Design review: a nanobody against Arabidopsis LURP-one-related 7

A loop phenylalanine, touched by four side chains of the starting nanobody, marks this site on Protein LURP-one-related 7 from Arabidopsis thaliana. All structures and binding changes here are computed predictions, not observations.

Target sequence: MADSETPYHPDPEDLRRIPVDLFASKKLPGLSSGDLGFADSSEHLVFILRKSSSSLKSLLDSSGVPLFSISRLHNGVWELHKGDVEKRKDLVLTVKRTSKRFSKTESEVSFAGESSENLVIKGVPFQKSCTIYSQDSIVAQTSLMYKLRQIYVGRSKFRLTIFPGSIDHSLVVAMVAIFLQG

Starting nanobody: ELQLVESGGGLVQAGGSLTVSCAASGFTFDSYAMGWSRQAPGKERELVAGITSGDSTYYADTVKGRFTISRDNAKNTLYLQMNSLKPEDTAMYYCAAERLFGEWSDYDYWGQGTQVTVSG

The predicted pose of the binder on its target:
């Protein structure tokens, strides 16, 4: 169980890897109505976020296979569980808002398991602004897309840049999805 | 039928305060991001304030510190408390609801608006 949730560790020969961009949009080839898709630069779906209720979401791979379920507890804490929304299994992480000041929000990510190195998420959720930190390093960051003609550019679409590192991309996408709702 | 109805607008003197409200019906209020936009005559519509389903807020720089957005999910009502009003705040104020992760510039639902007029 813990092995499948261990963050990615780059091979030394891959240390020259560049950041990965995913493009979030509700209108992509192959995407069902009502879903939010995360696609690569060629518009091929990589992840799909599907809503079940106000407090339940599924993160799916490009084939529609459930990776994680996202749920919000009554106390406002978010939980990420491995597997299907209907049959939730192991808890992977929690996200808790730790600060809110006017437009700025901060949240803390706590991984389930023994040694937990917490992550911090900062941004403005309403504006799709989100940066994930591991201590002083940036794990991932969203940005608005204003100027790409072949991709509809507006405030409702955003780019997610995932920097090379040890954290699985599906976990990053899940954390972003949680933070932008909260 | 999904509906948003704004109310509470009116005439107020500069420096005064006013609260506008938006009543929602036909949908689960707490699952949407909600916002207030305004449009003055001859101007483009501008986003004034927003609130996510998780109660994270946003304010335009022109109203930050003066306006407060809030919602009461039990009453299906969105509020905008406007303090220290200026003549520049004169506009038709619209509330809107956005589906989760929806496009910000294209709110799914809009109300009819309520007029706020600030006289100097």
């Amino acid at each position: 169980m813990a092995d499948s949730e261990t963050p990615y560790h780059p091979d030394p020969e891959d240390l020259r890897r560049i950041p990965v961009d995913l493009f979030a949009s509700k209108k992509l080839p192959g995407l069902s109505s009502g879903d939010l898709g995360f696609a690569d630069s060629s518009e091929h779906l990589v992840f799909i976020l599907r809503k079940s209720s106000s407090s339940l979401k599924s993160l799916l791979d490009s084939s529609g296979v459930p990776l994680f379920s996202i749920s919000r507890l009554h106390n406002g804490v978010w939980e990420l569980h491995k597997g299907d929304v209907e049959k939730r299994k192991d808890l992977v992480l929690t996200v808790k808002r730790t600060s809110k000041r006017f437009s700025k929000t901060e949240s803390e990510v706590s991984f389930a398991g023994e040694s937990s190195e917490n992550l911090v998420i900062k941004g403005v959720p309403f504006q799709k602004s989100c940066t994930i930190y591991s201590q002083d390093s940036i794990v991932a960051q969203t940005s608005l897309m204003y100027k790409l003609r072949q991709i509809y550019v507006g405030r409702s679409k955003f780019r997610l840049t995932i920097f090379p590192g040890s954290i699985d991309h599906s976990l990053v996408v899940a954390m972003v999805a949680i933070f932008l709702q909260g | 039928e999904l509906q948003l109805v704004e109310s509470g607008g009116g005439l107020v003197q500069a420096g005064g305060s006013l609260t506008v409200s938006c009543a929602a019906s036909g949908f689960t209020f707490d699952s949407y991001a909600m916002g207030w936009s305004r449009q003055a005559p001859g101007k483009e519509r501008e986003l004034v304030a927003g609130i996510t389903s998780g109660d994270s807020t946003y304010y335009a720089d022109t109203v930050k510190g003066r306006f407060t957005i809030s919602r009461d999910n039990a009453k299906n009502t969105l509020y905008l408390q406007m303090n220290s009003l200026k003549p520049e705040d004169t506009a038709m104020y619209y509330c809107a609801a956005e589906r989760l992760f929806g496009e910000w510039s294209d709110y799914d639902y809009w109300g009819q608006g309520t007029q706020v007029t600030v006289s100097g």

Numbering is sequential along each chain, not by antibody convention. The phenylalanine is target Phe126, met by binder Ala33, Leu47, Thr52 and Tyr58. Each trial mutates the reference, the best design so far, initially this nanobody.

Trial 1. With glutamate in place of Ser53 and glycine in place of Asp55, both in CDR2, the binder is predicted to grip the target about the same. The pose shifts, and Glu53 trades serine's hydrogen bond to the target Gln181 backbone for a salt bridge with target Lys51. Position 55 loses its backbone bond to target Lys100, so gains and losses may cancel. Neither mutation is kept.

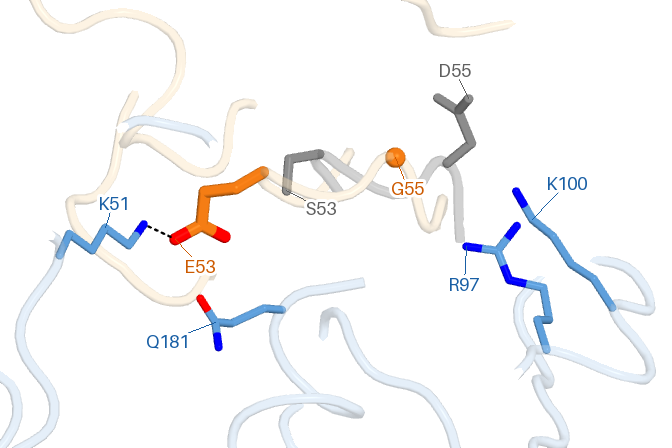
Glu53 and Gly55 near target Lys51 and Lys100, with old side chains gray, new ones orange and target residues blue. In every panel, a dashed line is a polar contact in that particular model; the text goes by what most predictions agree on, which may be fewer bonds.

Trial 2. After leucine replaces Tyr59 in CDR2, and phenylalanine and valine replace Trp104 and Tyr107 in CDR3, the binder shows a large predicted loss in affinity. It cannot be placed reliably, so the reference stands. Only Tyr59 had firm contacts, with target Phe102 and Ser103, but any of the mutations could be responsible.

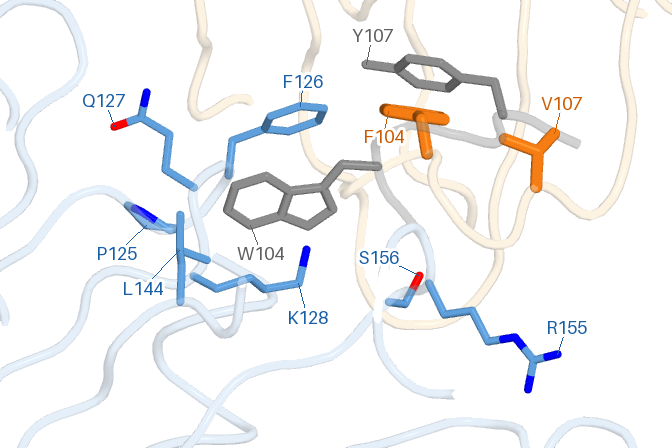
Mutations to Phe104 and Val107, with target Phe126, Lys128 and Leu144.

Trial 3. The variant with glycine in place of Asp55 and tryptophan in place of Tyr58 is predicted to bind slightly more weakly. Gly55 preserves the backbone bond to target Lys100. The larger ring at 58 still meets target Phe126 and Gln127 and adds Ser103 and Val124. These contacts do not explain the dip, and the variant is dropped.

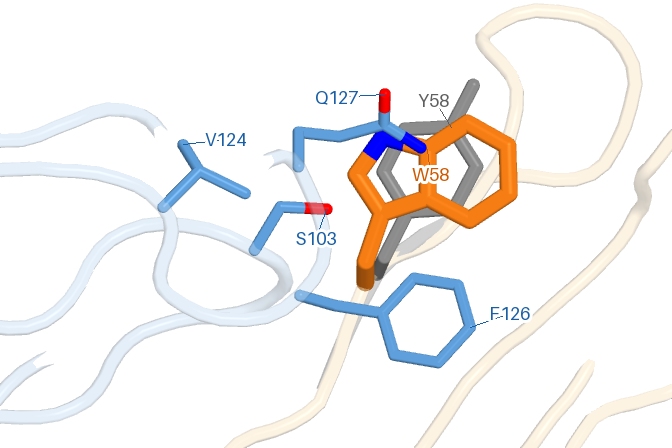
Tryptophan in place of Tyr58, beside target Ser103, Val124, Phe126 and Gln127.

Trial 4. With aspartate in place of Ser31 in CDR1 and glycine in place of Asp55, the modelled binder grips better. Serine only grazed target Lys51, whereas aspartate forms a salt bridge with it, although binder Arg99 now brings a like charge close. Gly55 retains its backbone bond. The new charge pair is the likelier cause, though untested alone. Both mutations enter the reference.

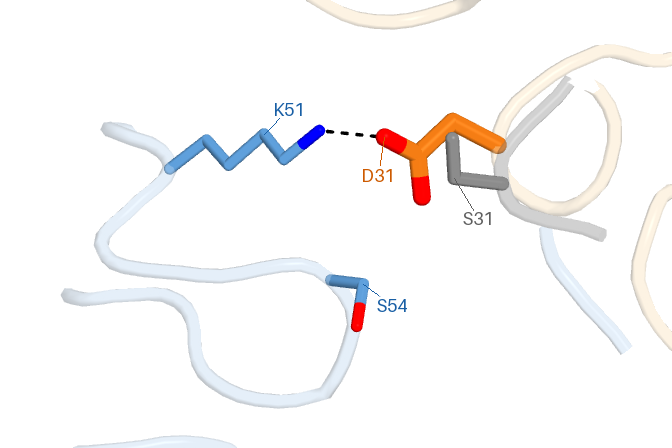
Aspartate in place of Ser31, near target Lys51 and Ser54.

Trial 5. After aspartate replaces Glu98, glutamate Arg99 and isoleucine Leu100, all in CDR3, computed affinity falls. The salt bridge at 98 moves from target Lys128 to Lys26, and position 99 loses its backbone bond to Lys26 without pairing with target Lys51. Ile100 keeps target Leu36 and adds Leu49, while binder Ala33 leaves target Phe126. No single cause stands out, and the reference stays.

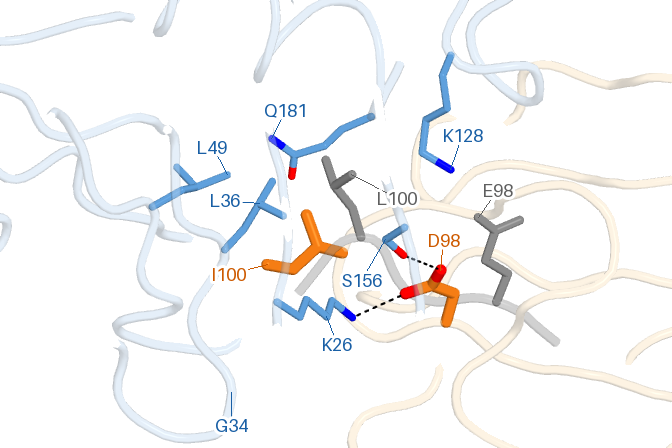
Mutations to Ile100 and Asp98, with target Lys26, Leu36, Leu49 and Lys128.

Trial 6. The variant with glycine in place of Arg99, tyrosine in place of Leu100 and leucine in place of Ser105 is expected to bind far more weakly. It has no dependable pose and is discarded. Previously, Arg99 bonded through its backbone to target Lys26, Leu100 lay against target Leu36, and Ser105 had no steady partner. Glycine may loosen CDR3, but its effect is not isolated.

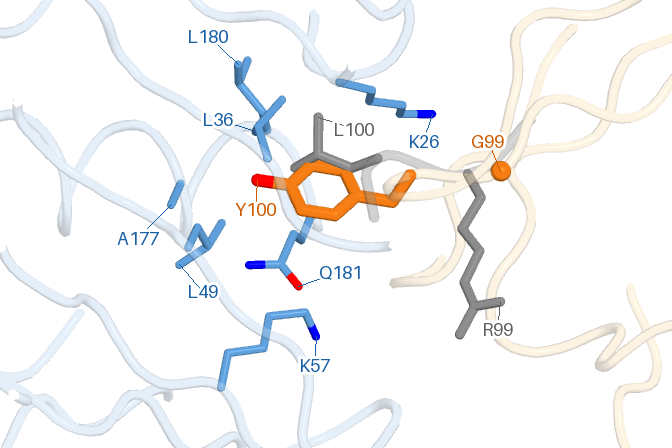
Mutations to Tyr100 and Gly99, with target Lys26, Leu36 and Leu49.

Trial 7. With arginine in place of Phe27, alanine of Gly35, glutamate of Ser53, threonine of Glu103 and phenylalanine of Tyr107, the binder is predicted to grip better. In a shifted pose, Glu53 forms salt bridges with target Lys57 and Arg72 while its backbone bonds to target Gln181. Thr103 gains contact with target Ser156 and Phe107 with target Phe126; the two CDR1 mutations touch little or nothing. An acid plausibly suits this basic patch, but trial 1 showed no net gain with Glu53, so credit belongs to the set. All five carry forward.

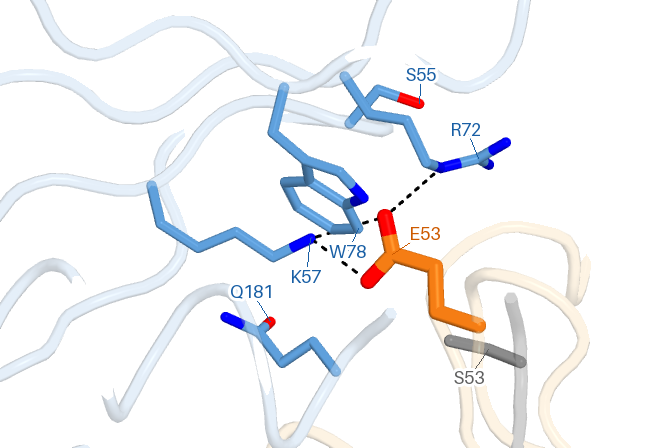
Glutamate in place of Ser53, near target Lys57, Arg72 and Gln181.

Trial 8. After phenylalanine replaces Ala35 and asparagine replaces Arg99, the binder shows a large loss in predicted affinity. Phe35 presses on target Phe126, which alanine only brushed, and Asn99 hydrogen bonds to target Gly34 and Lys51. However, the pose moves, parting binder Asp31 from its salt bridge and binder Leu47 from Phe126. The added bulk may displace the nanobody. The reference is unchanged.

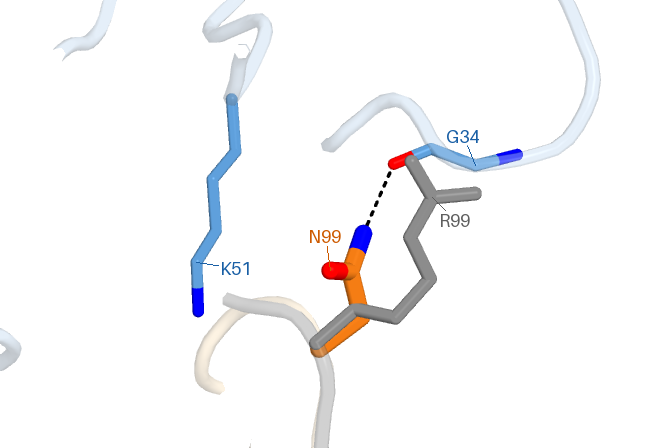
Asparagine in place of Arg99, beside target Gly34 and Lys51.

Trial 9. The variant with leucine in place of Asp31, tryptophan in place of Glu98 and methionine in place of Trp104 binds far more weakly in the model. It gives up the acids paired with target Lys51 and Lys26 and the ring resting on target Leu144. Losing both charges may matter, but the new pose is too uncertain to interpret. Nothing is kept.

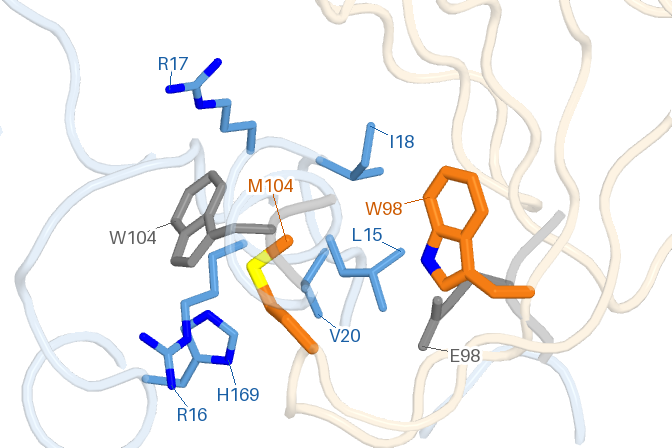
Mutations to Met104 and Trp98, with the old binder overlaid on the new pose near target Arg16, Ile18 and His169.

Trial 10. With aspartate in place of Glu98, glutamine in place of Arg99 and tryptophan in place of Leu100, the binder is expected to grip better. Asp98 keeps the salt bridge to target Lys26, and Gln99 replaces a like-charge approach to target Lys51 with a backbone hydrogen bond. Trp100 retains leucine's contacts with target Asp35, Leu49 and Lys51, adds Lys26, Leu36, Arg50 and Lys57, and bonds to the Gly34 backbone. Its broad ring probably suits these leucines and long basic side chains, though reduced repulsion may also help. All three join the reference.

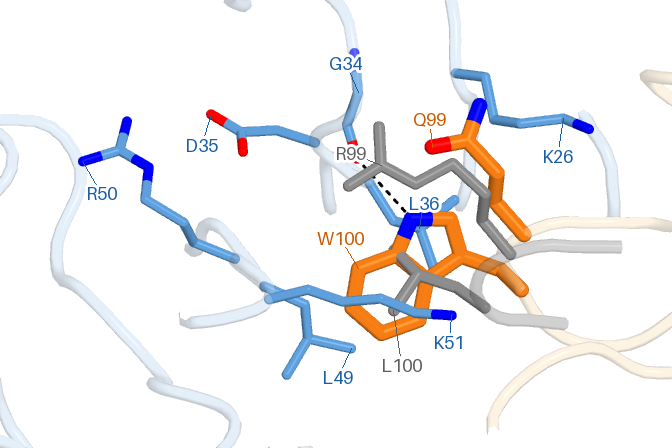
Mutations to Trp100 and Gln99, among target Gly34, Leu36, Leu49 and Lys51.

Trial 11. After tyrosine replaces Thr103, aspartate Trp104 and tryptophan Ser105, predicted affinity is about level with the reference. Positions 103 and 105, previously marginal, now engage the target: Tyr103 at Gln127 and Leu144, Trp105 at Lys147 and Arg149. Position 104 loses target Met145 and Tyr146, perhaps offsetting those gains. The reference stays.

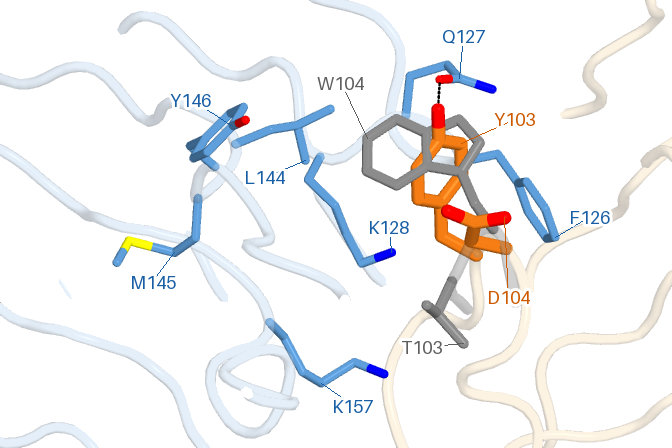
Mutations to Tyr103 and Asp104, with target Gln127, Leu144, Met145 and Tyr146.

Trial 12. The variant with phenylalanine in place of Ile51 in CDR2 is predicted to bind more weakly. Either side chain merely skims target Phe126, so the effect seems indirect. Target Lys51 switches its salt bridge from binder Asp31 to Glu53, which loses its backbone bond to target Gln181. The larger ring may reposition CDR2. Ile51 is retained.

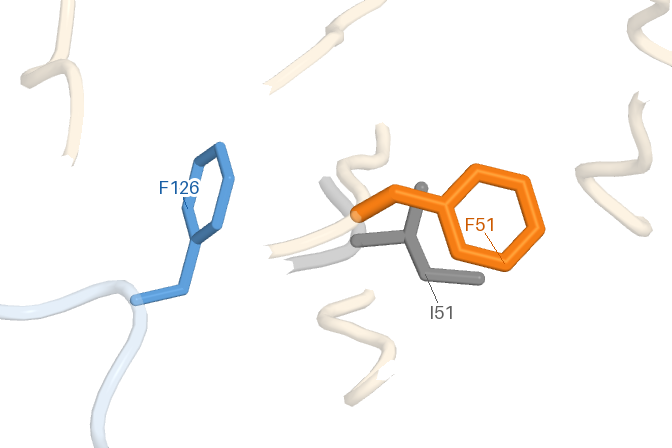
Phenylalanine in place of Ile51, near target Phe126.

Trial 13. With tyrosine in place of Thr103, proline in place of Trp104 and tryptophan in place of Ser105, the modelled grip is about the same. Tyr103 meets target Lys128, Leu144 and Arg155, and Trp105 takes over target Tyr146. Pro104 has no steady partner, and CDR2 loses contacts with target Pro125 and Ser103. Contact appears merely redistributed, and the reference holds.

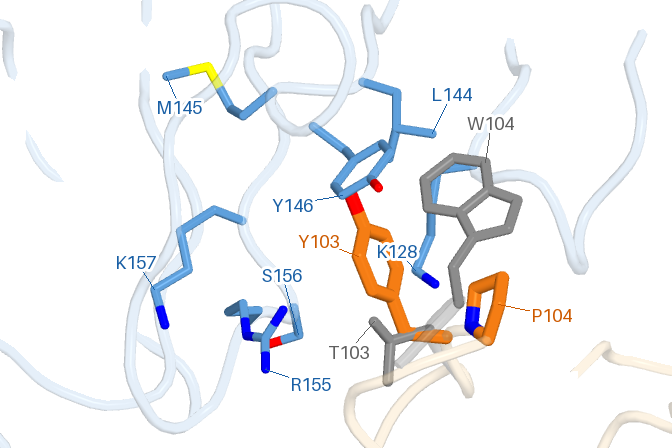
Mutations to Tyr103 and Pro104, with target Lys128, Leu144, Tyr146 and Arg155.

Trial 14. After tyrosine replaces Thr103, serine Trp104 and tryptophan Ser105, the binder shows a probable loss in computed affinity. Tyr103 reaches target Gln127 and Leu144, and Trp105 target Val153. Ser104 does not hold target Met145 and Tyr146, and binder Thr52 leaves target Pro125 and Phe126. These losses may outweigh the gains, and the variant is set aside.

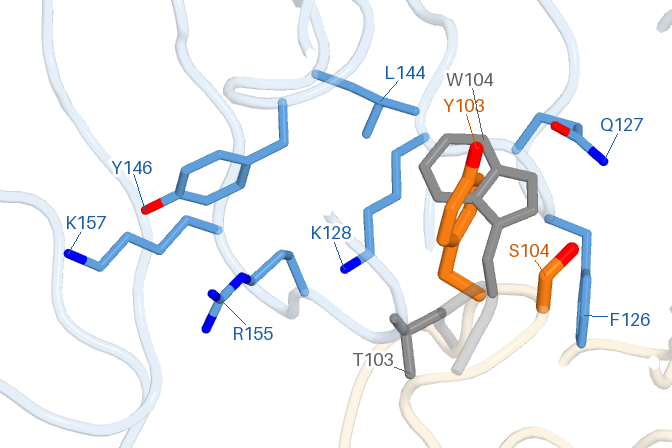
Mutations to Tyr103 and Ser104, with target Gln127, Leu144 and Tyr146.

The best design is that of trial 10, predicted to bind far better than the start through a confidently modelled interface.

Final sequence: ELQLVESGGGLVQAGGSLTVSCAASGRTFDDYAMAWSRQAPGKERELVAGITEGGSTYYADTVKGRFTISRDNAKNTLYLQMNSLKPEDTAMYYCAADQWFGTWSDFDYWGQGTQVTVSG

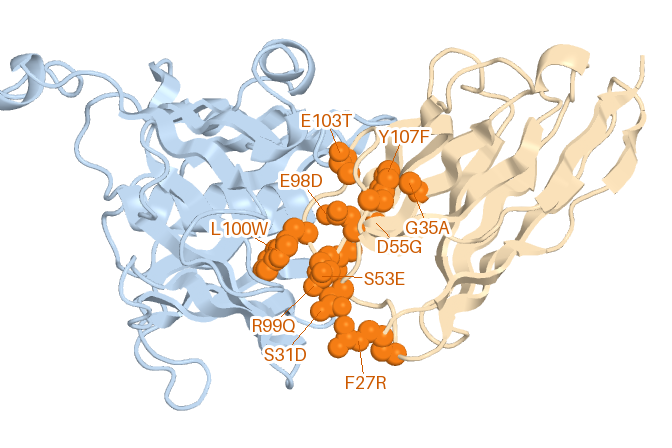
The final complex, target pale blue and binder pale orange, with mutated side chains as orange spheres.

The predictions favor acids facing the target's lysines: binder Asp31 at Lys51, Glu53 at Lys57, and Asp98 and Asp108 at Lys26, with neutral Gln99 beside Lys51. They favor aromatic rings in CDR3, with Trp100 over target Leu36 and Leu49, Phe101 against target Phe158, Ala177 and Leu180, and Phe107 joining Leu47, Thr52 and Tyr58 around target Phe126. Small CDR2 residues at 54 to 57 supply hydrogen bonds to target Arg97, Lys100, Ser103 and Gln181. Every gain comes from combined mutations, so individual preferences remain inferences.

The predictions disfavor phenylalanine at binder position 51 and possibly 35, along with combinations that strip the acids at 31 and 98 or jointly replace Tyr59, Trp104 and Tyr107 with smaller residues. A ring at 100 does not guarantee a gain, and adding rings at 103 and 105 at the expense of Trp104 brings no predicted benefit.